# Fitting a minibinder to a helical surface of Prp

A patch of nonpolar side chains bordered by charges poses a double problem: a binder must cover the patch without stranding the neighbouring polar groups away from water or a partner. The site considered here, on the ribosomal processing cysteine protease Prp from an unclassified Candidatus Riflebacteria, was of this kind, with valine, isoleucine and phenylalanine lying beside glutamate, lysine and arginine. However reasonable they appear, all structures and binding effects described here were computed, not measured.

Target sequence: MIQVDFTDDGNAVCLRVTGHSCLADKGSDIVCSAVSALIQTFAGGVESELQAALSGHLDSGDCNIRVQVDESHKQALRAIFKVFKFGFRKIASSYPEQVKLN

Starting minibinder, 83 residues: GSSSSFFLLFVFFFEDGRLRAFAFLGDDTGEVIEATQDDGKYTISSAEEVPMDEFFDELEEAVDEAEEDPDAGFAPAFFSEEN

Predicted complex (target, then binder):
Amino acid sequence: MIQVDFTDDGNAVCLRVTGHSCLADKGSDIVCSAVSALIQTFAGGVESELQAALSGHLDSGDCNIRVQVDESHKQALRAIFKVFKFGFRKIASSYPEQVKLN
Amino acid sequence: GSSSSFFLLFVFFFEDGRLRAFAFLGDDTGEVIEATQDDGKYTISSAEEVPMDEFFDELEEAVDEAEEDPDAGFAPAFFSEEN
Repeated sequence: MIQVDFTDDGNAVCLRVTGHSCLADKGSDIVCSAVSALIQTFAGGVESELQAALSGHLDSGDCNIRVQVDESHKQALRAIFKVFKFGFRKIASSYPEQVKLN
Repeated sequence: GSSSSFFLLFVFFFEDGRLRAFAFLGDDTGEVIEATQDDGKYTISSAEEVPMDEFFDELEEAVDEAEEDPDAGFAPAFFSEEN
């Protein structure tokens, strides 16, 4: 089961994604592909658009990234983070036995 | 002038056949696109460049609307353009 955690400590936002989908045994794993696409788009988007400082790691089965931005970009980061939380919620709603949003 | 840019595109699909798309155009503006689907064909009803603060406000409203629609779809895309 993939688990997705969002946190916001007022200074940074964090995305943590752990686990793996059980669909791998049936050929291509569309759930892992969708989750990976969201992670990569989030990280690339905030880094390029907001000049965000990213730290943490991306490992198979354990993604943990921390995102910080200038004060002038905090509104934009909040909006983008809200969009991606919705994206993960849709995946979890479509595949509730494979993905859990905490 | 910049020698590089990128596009971050968010697309929301609603049960009533509406589509709302949000594209970053540059430092100060974003584009908000409205379309409707009928018989599998999308027709753009509006496309408007808006200031970035309005762009993010409208983006947050689209998320709130999509959260209330259990059949809503969402597609993010990221593109990089360099010249």

In the starting model, the binder's sheet and first helix covered target Ile80, Val83, Phe84 and Phe86, while acidic residues of that helix paired with target Arg78, Lys82 and Arg89. Each step modified the best design so far, called the template.

## Phe10→His, Phe56→Glu, Val63→Glu and Phe78→Tyr

Together, Phe10→His, Phe56→Glu, Val63→Glu and Phe78→Tyr were predicted to diminish binding and were discarded. Binder Phe10 had rested on target Val83 and Phe84, Phe56 on target Ala76 and Ala79, and Val63 on target Lys82, Val83 and Phe86; Phe78 had only grazed target Thr41. The variant could not be placed reliably. Polar groups probably suited this largely nonpolar surface poorly, although no single replacement could be blamed.

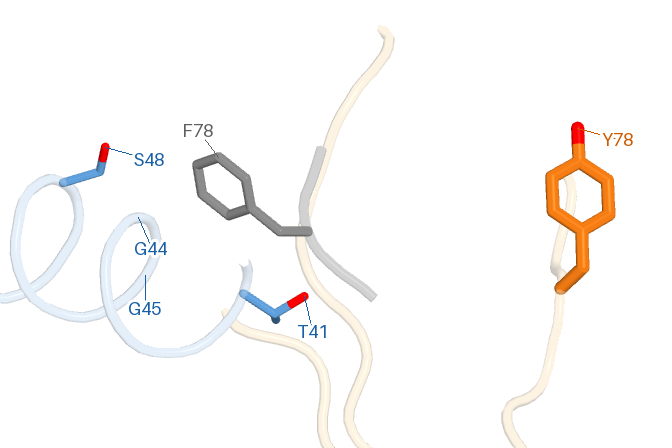
Phe78→Tyr overlaid on the earlier pose, with the old side chain gray, the new one orange, and target Thr41, Gly44, Gly45 and Ser48 blue. Only one of the repeated predictions is pictured each time, with dashes for its possible hydrogen bonds; the text counts only contacts that most of the models share.

## Phe6→Lys

Phe6→Lys was predicted to boost binding and entered the template. In the binder's first strand, the phenylalanine had lain against target Ser48 and Glu49, which the lysine only brushed, while binder Phe10 gained contact with target Ile80. A flexible cation plausibly suited this polar, acidic edge better than an aromatic ring.

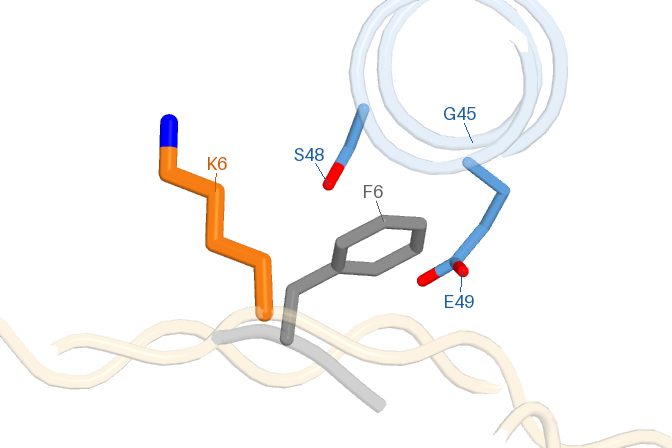
Phe6→Lys beside target Gly45, Ser48 and Glu49.

## Phe7→His

Predicted affinity was higher with Phe7→His, which was retained. Whereas the phenylalanine had scarcely reached target Glu49, the histidine formed a hydrogen bond to it. The imidazole offers a donor that a phenyl ring lacks, a likely source of the gain.

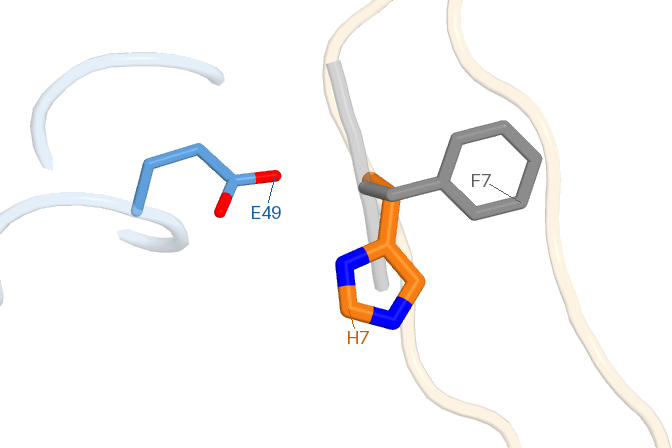
Phe7→His beside target Glu49.

## Arg20→Asp

The Arg20→Asp variant was predicted to bind far worse and was rejected. This second-strand arginine had no persistent contact with the target, so the contacts did not explain the result. The variant had no dependable placement, and charge reversal may have disturbed the binder's own sheet.

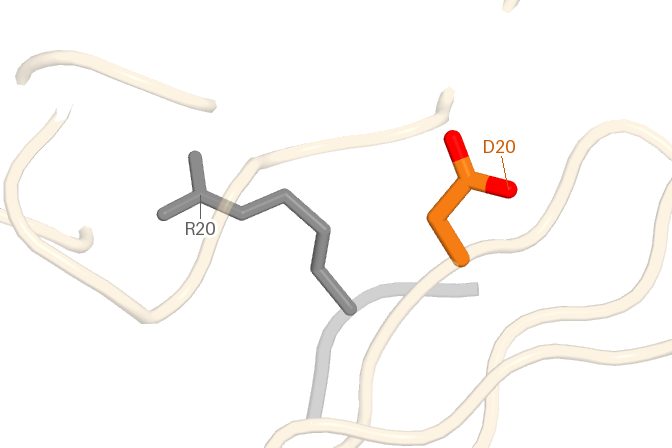
Arg20→Asp overlaid on the earlier pose, with no target residue near enough to draw.

## Asp57→Asn

Asp57→Asn left predicted affinity essentially unchanged, and the template kept aspartate. Either side chain, projecting from the binder's helix, only skimmed target Gln75, suggesting that the charge mattered little here.

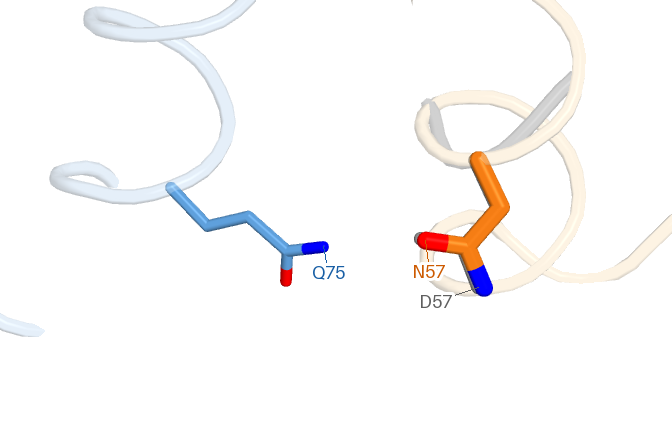
Asp57→Asn near target Gln75.

## Lys6→Arg

With Lys6→Arg, the design was predicted to bind about as well, so lysine stayed. Arginine made glancing contact with target Gly44 as well as Ser48 and Glu49, while binder Phe12 lost contact with target Val83. Either long cation appeared acceptable at this edge.

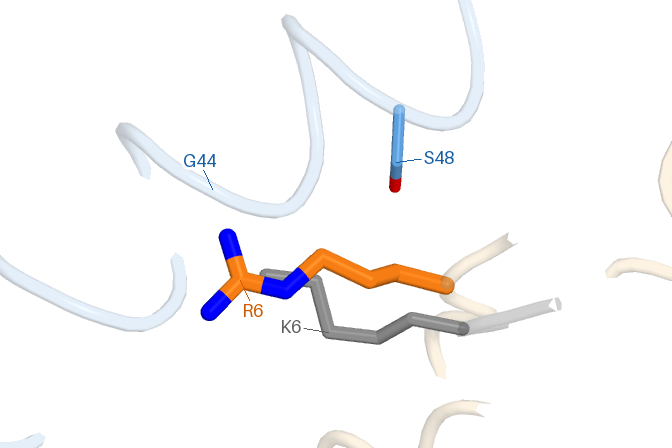
Lys6→Arg near target Gly44 and Ser48.

## Met52→Tyr and Glu58→Leu

The helix replacements Met52→Tyr and Glu58→Leu were predicted to boost binding, and both were carried forward. Neither original residue had consistently met the target; Tyr52 now grazed target Glu49, while Leu58 remained out of steady contact. Elsewhere, binder His7 settled against target Glu49, and target Gln75 gained a backbone hydrogen bond with binder Asp53 and a hydrogen bond with binder Asp57. The pair may have adjusted how the helix sat, but their contributions were not separated.

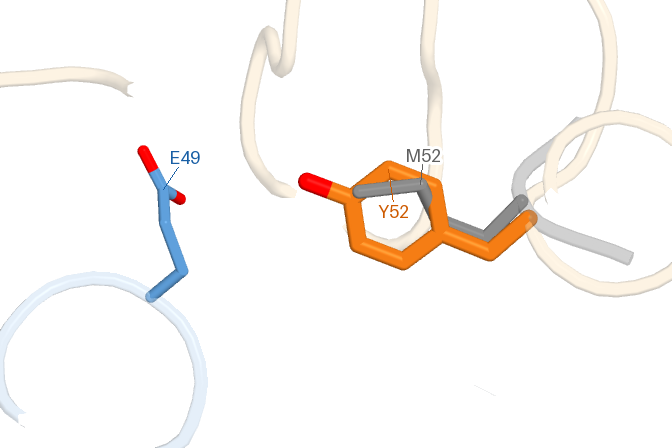
Met52→Tyr near target Glu49.

## Phe10→Tyr and Phe12→Ile

Predicted affinity was far lower with Phe10→Tyr and Phe12→Ile, and neither was kept. Tyr10 preserved the contacts with target Ile80, Val83 and Phe84, but Ile12 hardly reached target Val83, whereas Phe12 had covered both it and Phe86. Binder His7 and Leu8 lost their hydrogen bonds to target Glu49, although binder Phe56 and Phe74 gained nonpolar contacts. A hydroxyl in nonpolar surroundings, the shorter reach of isoleucine, or both could have unsettled the first strand.

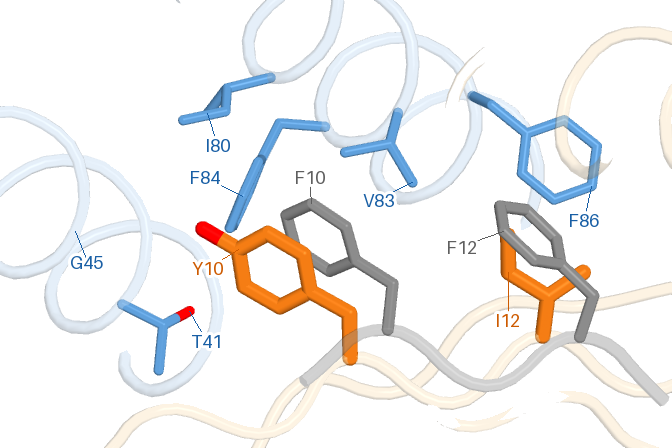
Phe10→Tyr and Phe12→Ile with target residues including Ile80, Val83, Phe84 and Phe86.

## Tyr52→Met and Glu67→Val

Combining the reversion Tyr52→Met with Glu67→Val was predicted to diminish binding sharply, so the template stood. Valine still lay against target Phe86 but could not reproduce the glutamate's salt bridge to target Arg89. Met52 lacked the light contact with target Glu49, binder His7 no longer nestled against that residue, and binder Asp53 lost its bond to target Gln75. Losses at either end of the helix may have contributed.

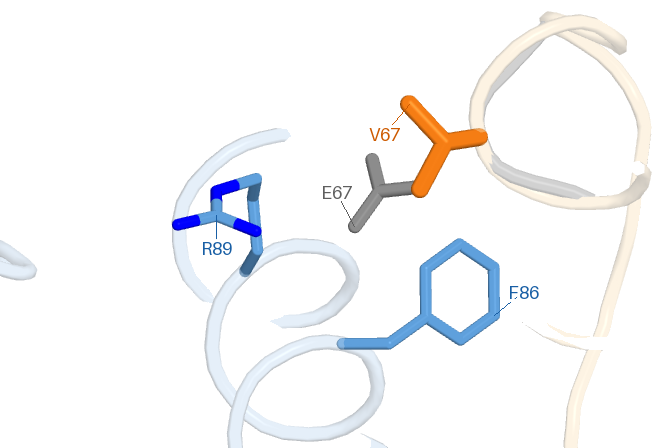
Glu67→Val beside target Phe86 and Arg89.

## His7→Glu and Leu8→Met

A design carrying His7→Glu and Leu8→Met was predicted to bind far worse and was set aside. Both the histidine's hydrogen bond to target Glu49 and the backbone bond from position 8 disappeared, although methionine extended its contacts to target Thr41 and Phe84. Repulsion between binder Glu7 and target Glu49 was a reasonable explanation, but the methionine was not tested alone.

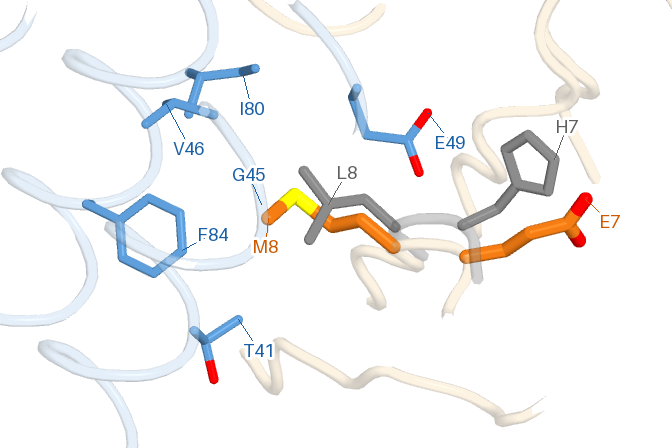
His7→Glu and Leu8→Met with target residues including Thr41, Gly45, Glu49 and Phe84.

## Phe10→Tyr and Glu67→Asn

Phe10→Tyr with Glu67→Asn gave much lower predicted affinity and was not adopted. Tyrosine again met target Ile80, Val83 and Phe84. Asparagine stayed against target Phe86 but exchanged the salt bridge to target Arg89 for a hydrogen bond. Binder His7 and Asp53 also lost their bonds to target Glu49 and Gln75, respectively. Either the added hydroxyl or the missing charge could have been costly.

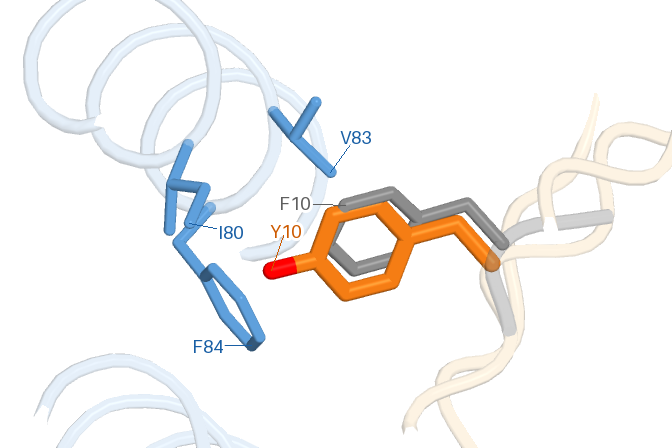
Phe10→Tyr among target Ile80, Val83 and Phe84.

## Leu59→Tyr, Val63→Tyr, Glu67→Leu and Phe74→Trp

The set Leu59→Tyr, Val63→Tyr, Glu67→Leu and Phe74→Trp was predicted to diminish binding greatly and was dropped. In the template, binder Leu59, Val63 and Phe74 converged on target Val83, and binder Glu67 paired with target Arg89. No trustworthy arrangement emerged for the variant, which removed that charge and may have overfilled an already close fit.

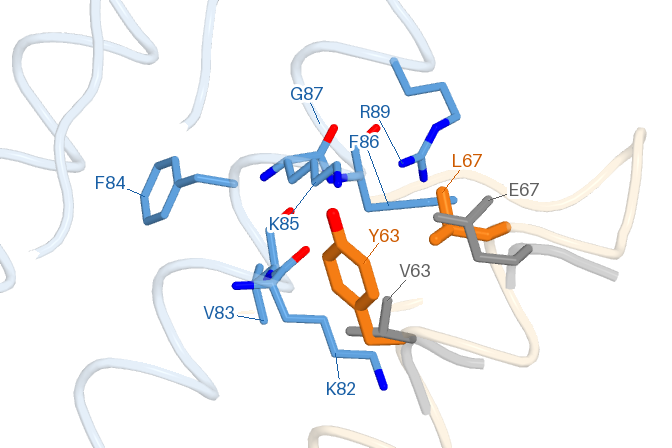
Val63→Tyr and Glu67→Leu overlaid on the earlier pose, with target residues including Lys82, Val83, Phe86 and Arg89.

## Leu59→Tyr

With Leu59→Tyr alone, the design was predicted to bind far worse, and leucine remained. The leucine had reached from the helix to target Val83, whereas the variant's position was uncertain. This replacement was therefore sufficient for a large predicted loss, probably because a rigid phenol did not fit the space. That did not establish that its companions in the preceding step were harmless.

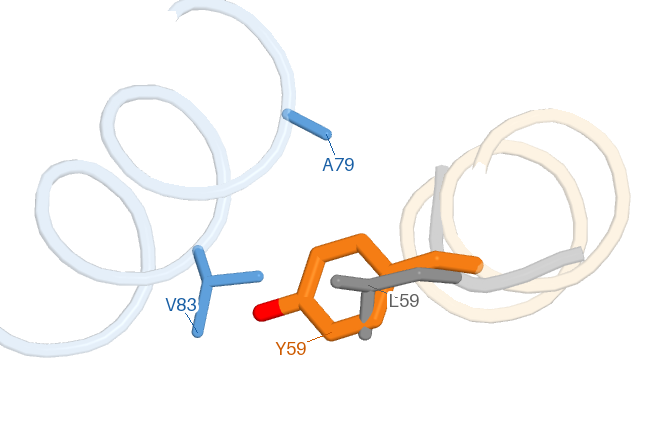
Leu59→Tyr overlaid on the earlier pose, near target Ala79 and Val83.

## Ala66→His and Phe74→Asn

Predicted affinity fell steeply with Ala66→His and Phe74→Asn, leaving the template unchanged. Binder Ala66 had abutted target Phe86, and binder Phe74, in the fifth strand, had spanned target Val83, Phe86 and Gly87. Without a reliable model of the variant complex, crowding by histidine and loss of aromatic cover both remained possible causes.

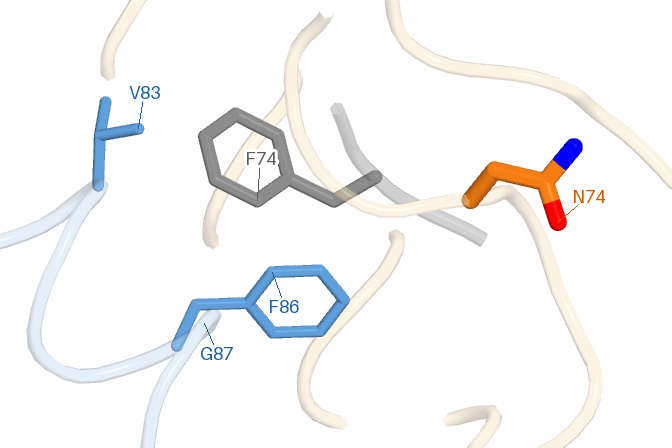
Phe74→Asn overlaid on the earlier pose, near target Val83, Phe86 and Gly87.

## Ser5→Lys

Ser5→Lys made no appreciable difference to predicted binding and was not retained. Neither residue engaged the target steadily from this first-strand position, so the added charge presumably found no partner.

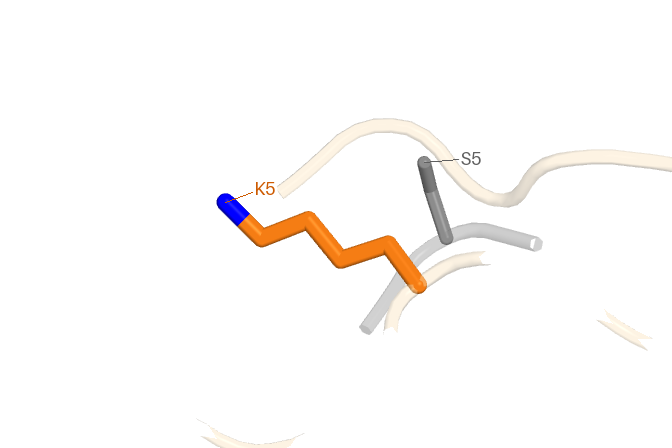
Ser5→Lys, with no target residue close enough to show.

## Glu48→Arg, Asp57→Asn, Phe78→Met and Ser80→Glu

The variant with Glu48→Arg, Asp57→Asn, Phe78→Met and Ser80→Glu was predicted to bind better and became the template. Binder positions 48 and 80 had no lasting target contact before or after, and Asn57 maintained the hydrogen bond to target Gln75. In the fifth strand, Met78 covered target Gly44 and Gly45 but gave up the phenylalanine's contact with target Thr41. Binder Lys6 gained a backbone hydrogen bond to target Ser48.

Flexible methionine may have followed the shallow glycine surface more easily, but the gain belonged to the group. Only Asp57→Asn had been tried alone, with little effect on an earlier template.

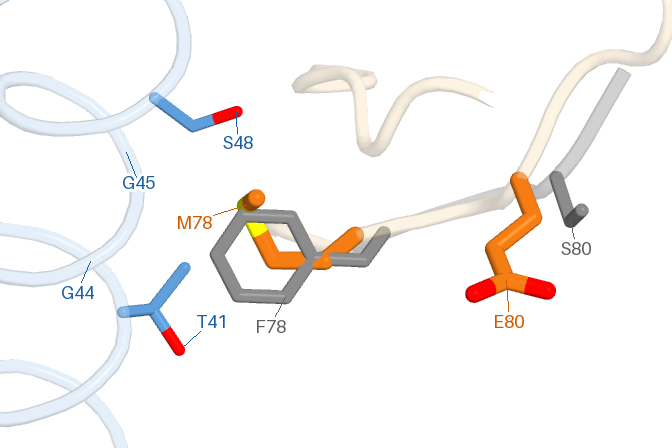
Phe78→Met and Ser80→Glu with target Thr41, Gly44, Gly45 and Ser48.

## Phe24→His

Phe24→His was predicted to diminish binding severely and was rejected. The second-strand phenylalanine had touched both Glu49 and Ile80 of the target. Histidine added a hydrogen bond to the former but lost the latter, and binder Phe12 parted from target Val83. The new bond, along with new contacts from binder Tyr52 and Phe56 to target Ala76 and Ile80, apparently could not make up for the lost nonpolar fit.

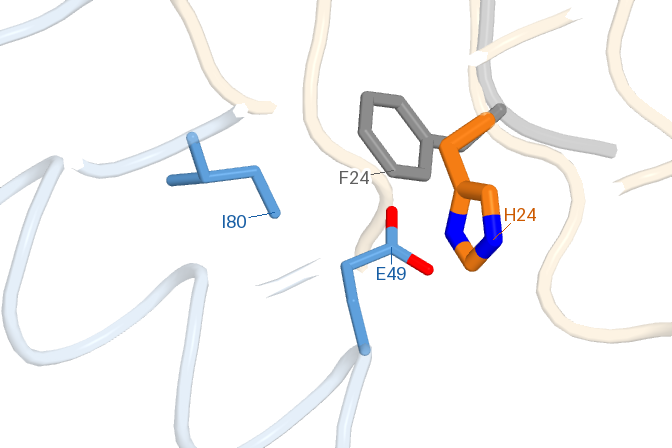
Phe24→His beside target Glu49 and Ile80.

## Phe24→Leu

Predicted affinity was lower with Phe24→Leu, so phenylalanine stayed. Leucine likewise met target Glu49 but not Ile80, which binder Phe56 now reached. Binder Phe12 and Pro76 lost contact with target Val83 and Thr41, respectively. The smaller penalty than with histidine suggested that nonpolar character helped, but that the reach of the phenyl ring mattered too.

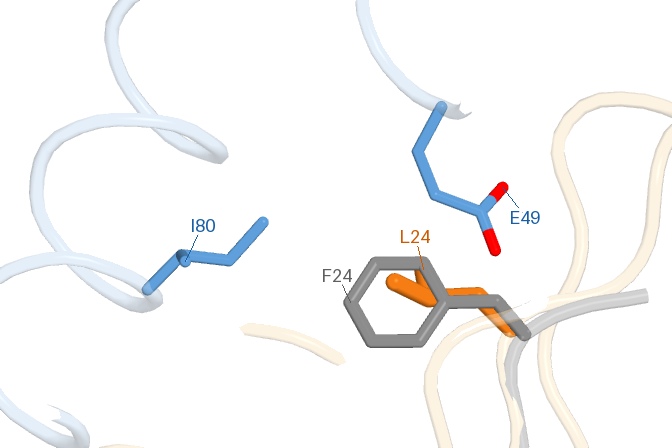
Phe24→Leu beside target Glu49 and Ile80.

## The accumulated replacements

The best design carried Phe6→Lys, Phe7→His, Glu48→Arg, Met52→Tyr, Asp57→Asn, Glu58→Leu, Phe78→Met and Ser80→Glu. It was predicted to bind far better than the starting design, and its interface was modelled with confidence.

Final sequence: GSSSSKHLLFVFFFEDGRLRAFAFLGDDTGEVIEATQDDGKYTISSAREVPYDEFFNLLEEAVDEAEEDPDAGFAPAMFEEEN

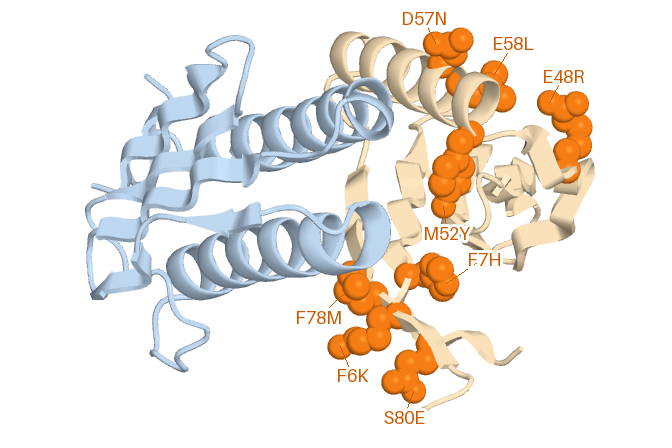
The final complex, with the target pale blue, the binder pale orange and the side chains that differ from the start as orange spheres.

At the centre of the site, the predictions favored the original nonpolar cover. Binder Leu8, Phe10, Phe12, Phe24 and Phe74 in the sheet, with Leu59, Val63 and Ala66 in the helix, enclosed target Ile80, Val83, Phe84 and Phe86, while binder Phe56 covered target Ala76 and Ala79. Single replacements directly supported phenylalanine at binder position 24 and leucine at 59; the evidence for the others came from contacts and combined changes.

Around the rim, they favored complementary polar groups. Near target Ser48 and Glu49, this meant lysine or arginine at binder position 6 and histidine at 7. Along the binder's helix, aspartate or asparagine at 57 could bond to target Gln75, while Glu60, Asp64 and Glu67 met the basic target residues Arg78, Lys82 and Arg89. Binder Tyr52 and Met78 were favored only as members of their groups.

The predictions argued against making the binder's centre bulkier or more polar, shortening its Phe24, or reversing the charge of its Arg20, even though that residue lay outside the interface. Combinations that placed an acid at binder position 7 or removed the acid at 67 also fared poorly. Overall, the models preferred a closely fitted nonpolar centre, with hydrogen bonds and charge pairs added at its edges rather than at its expense.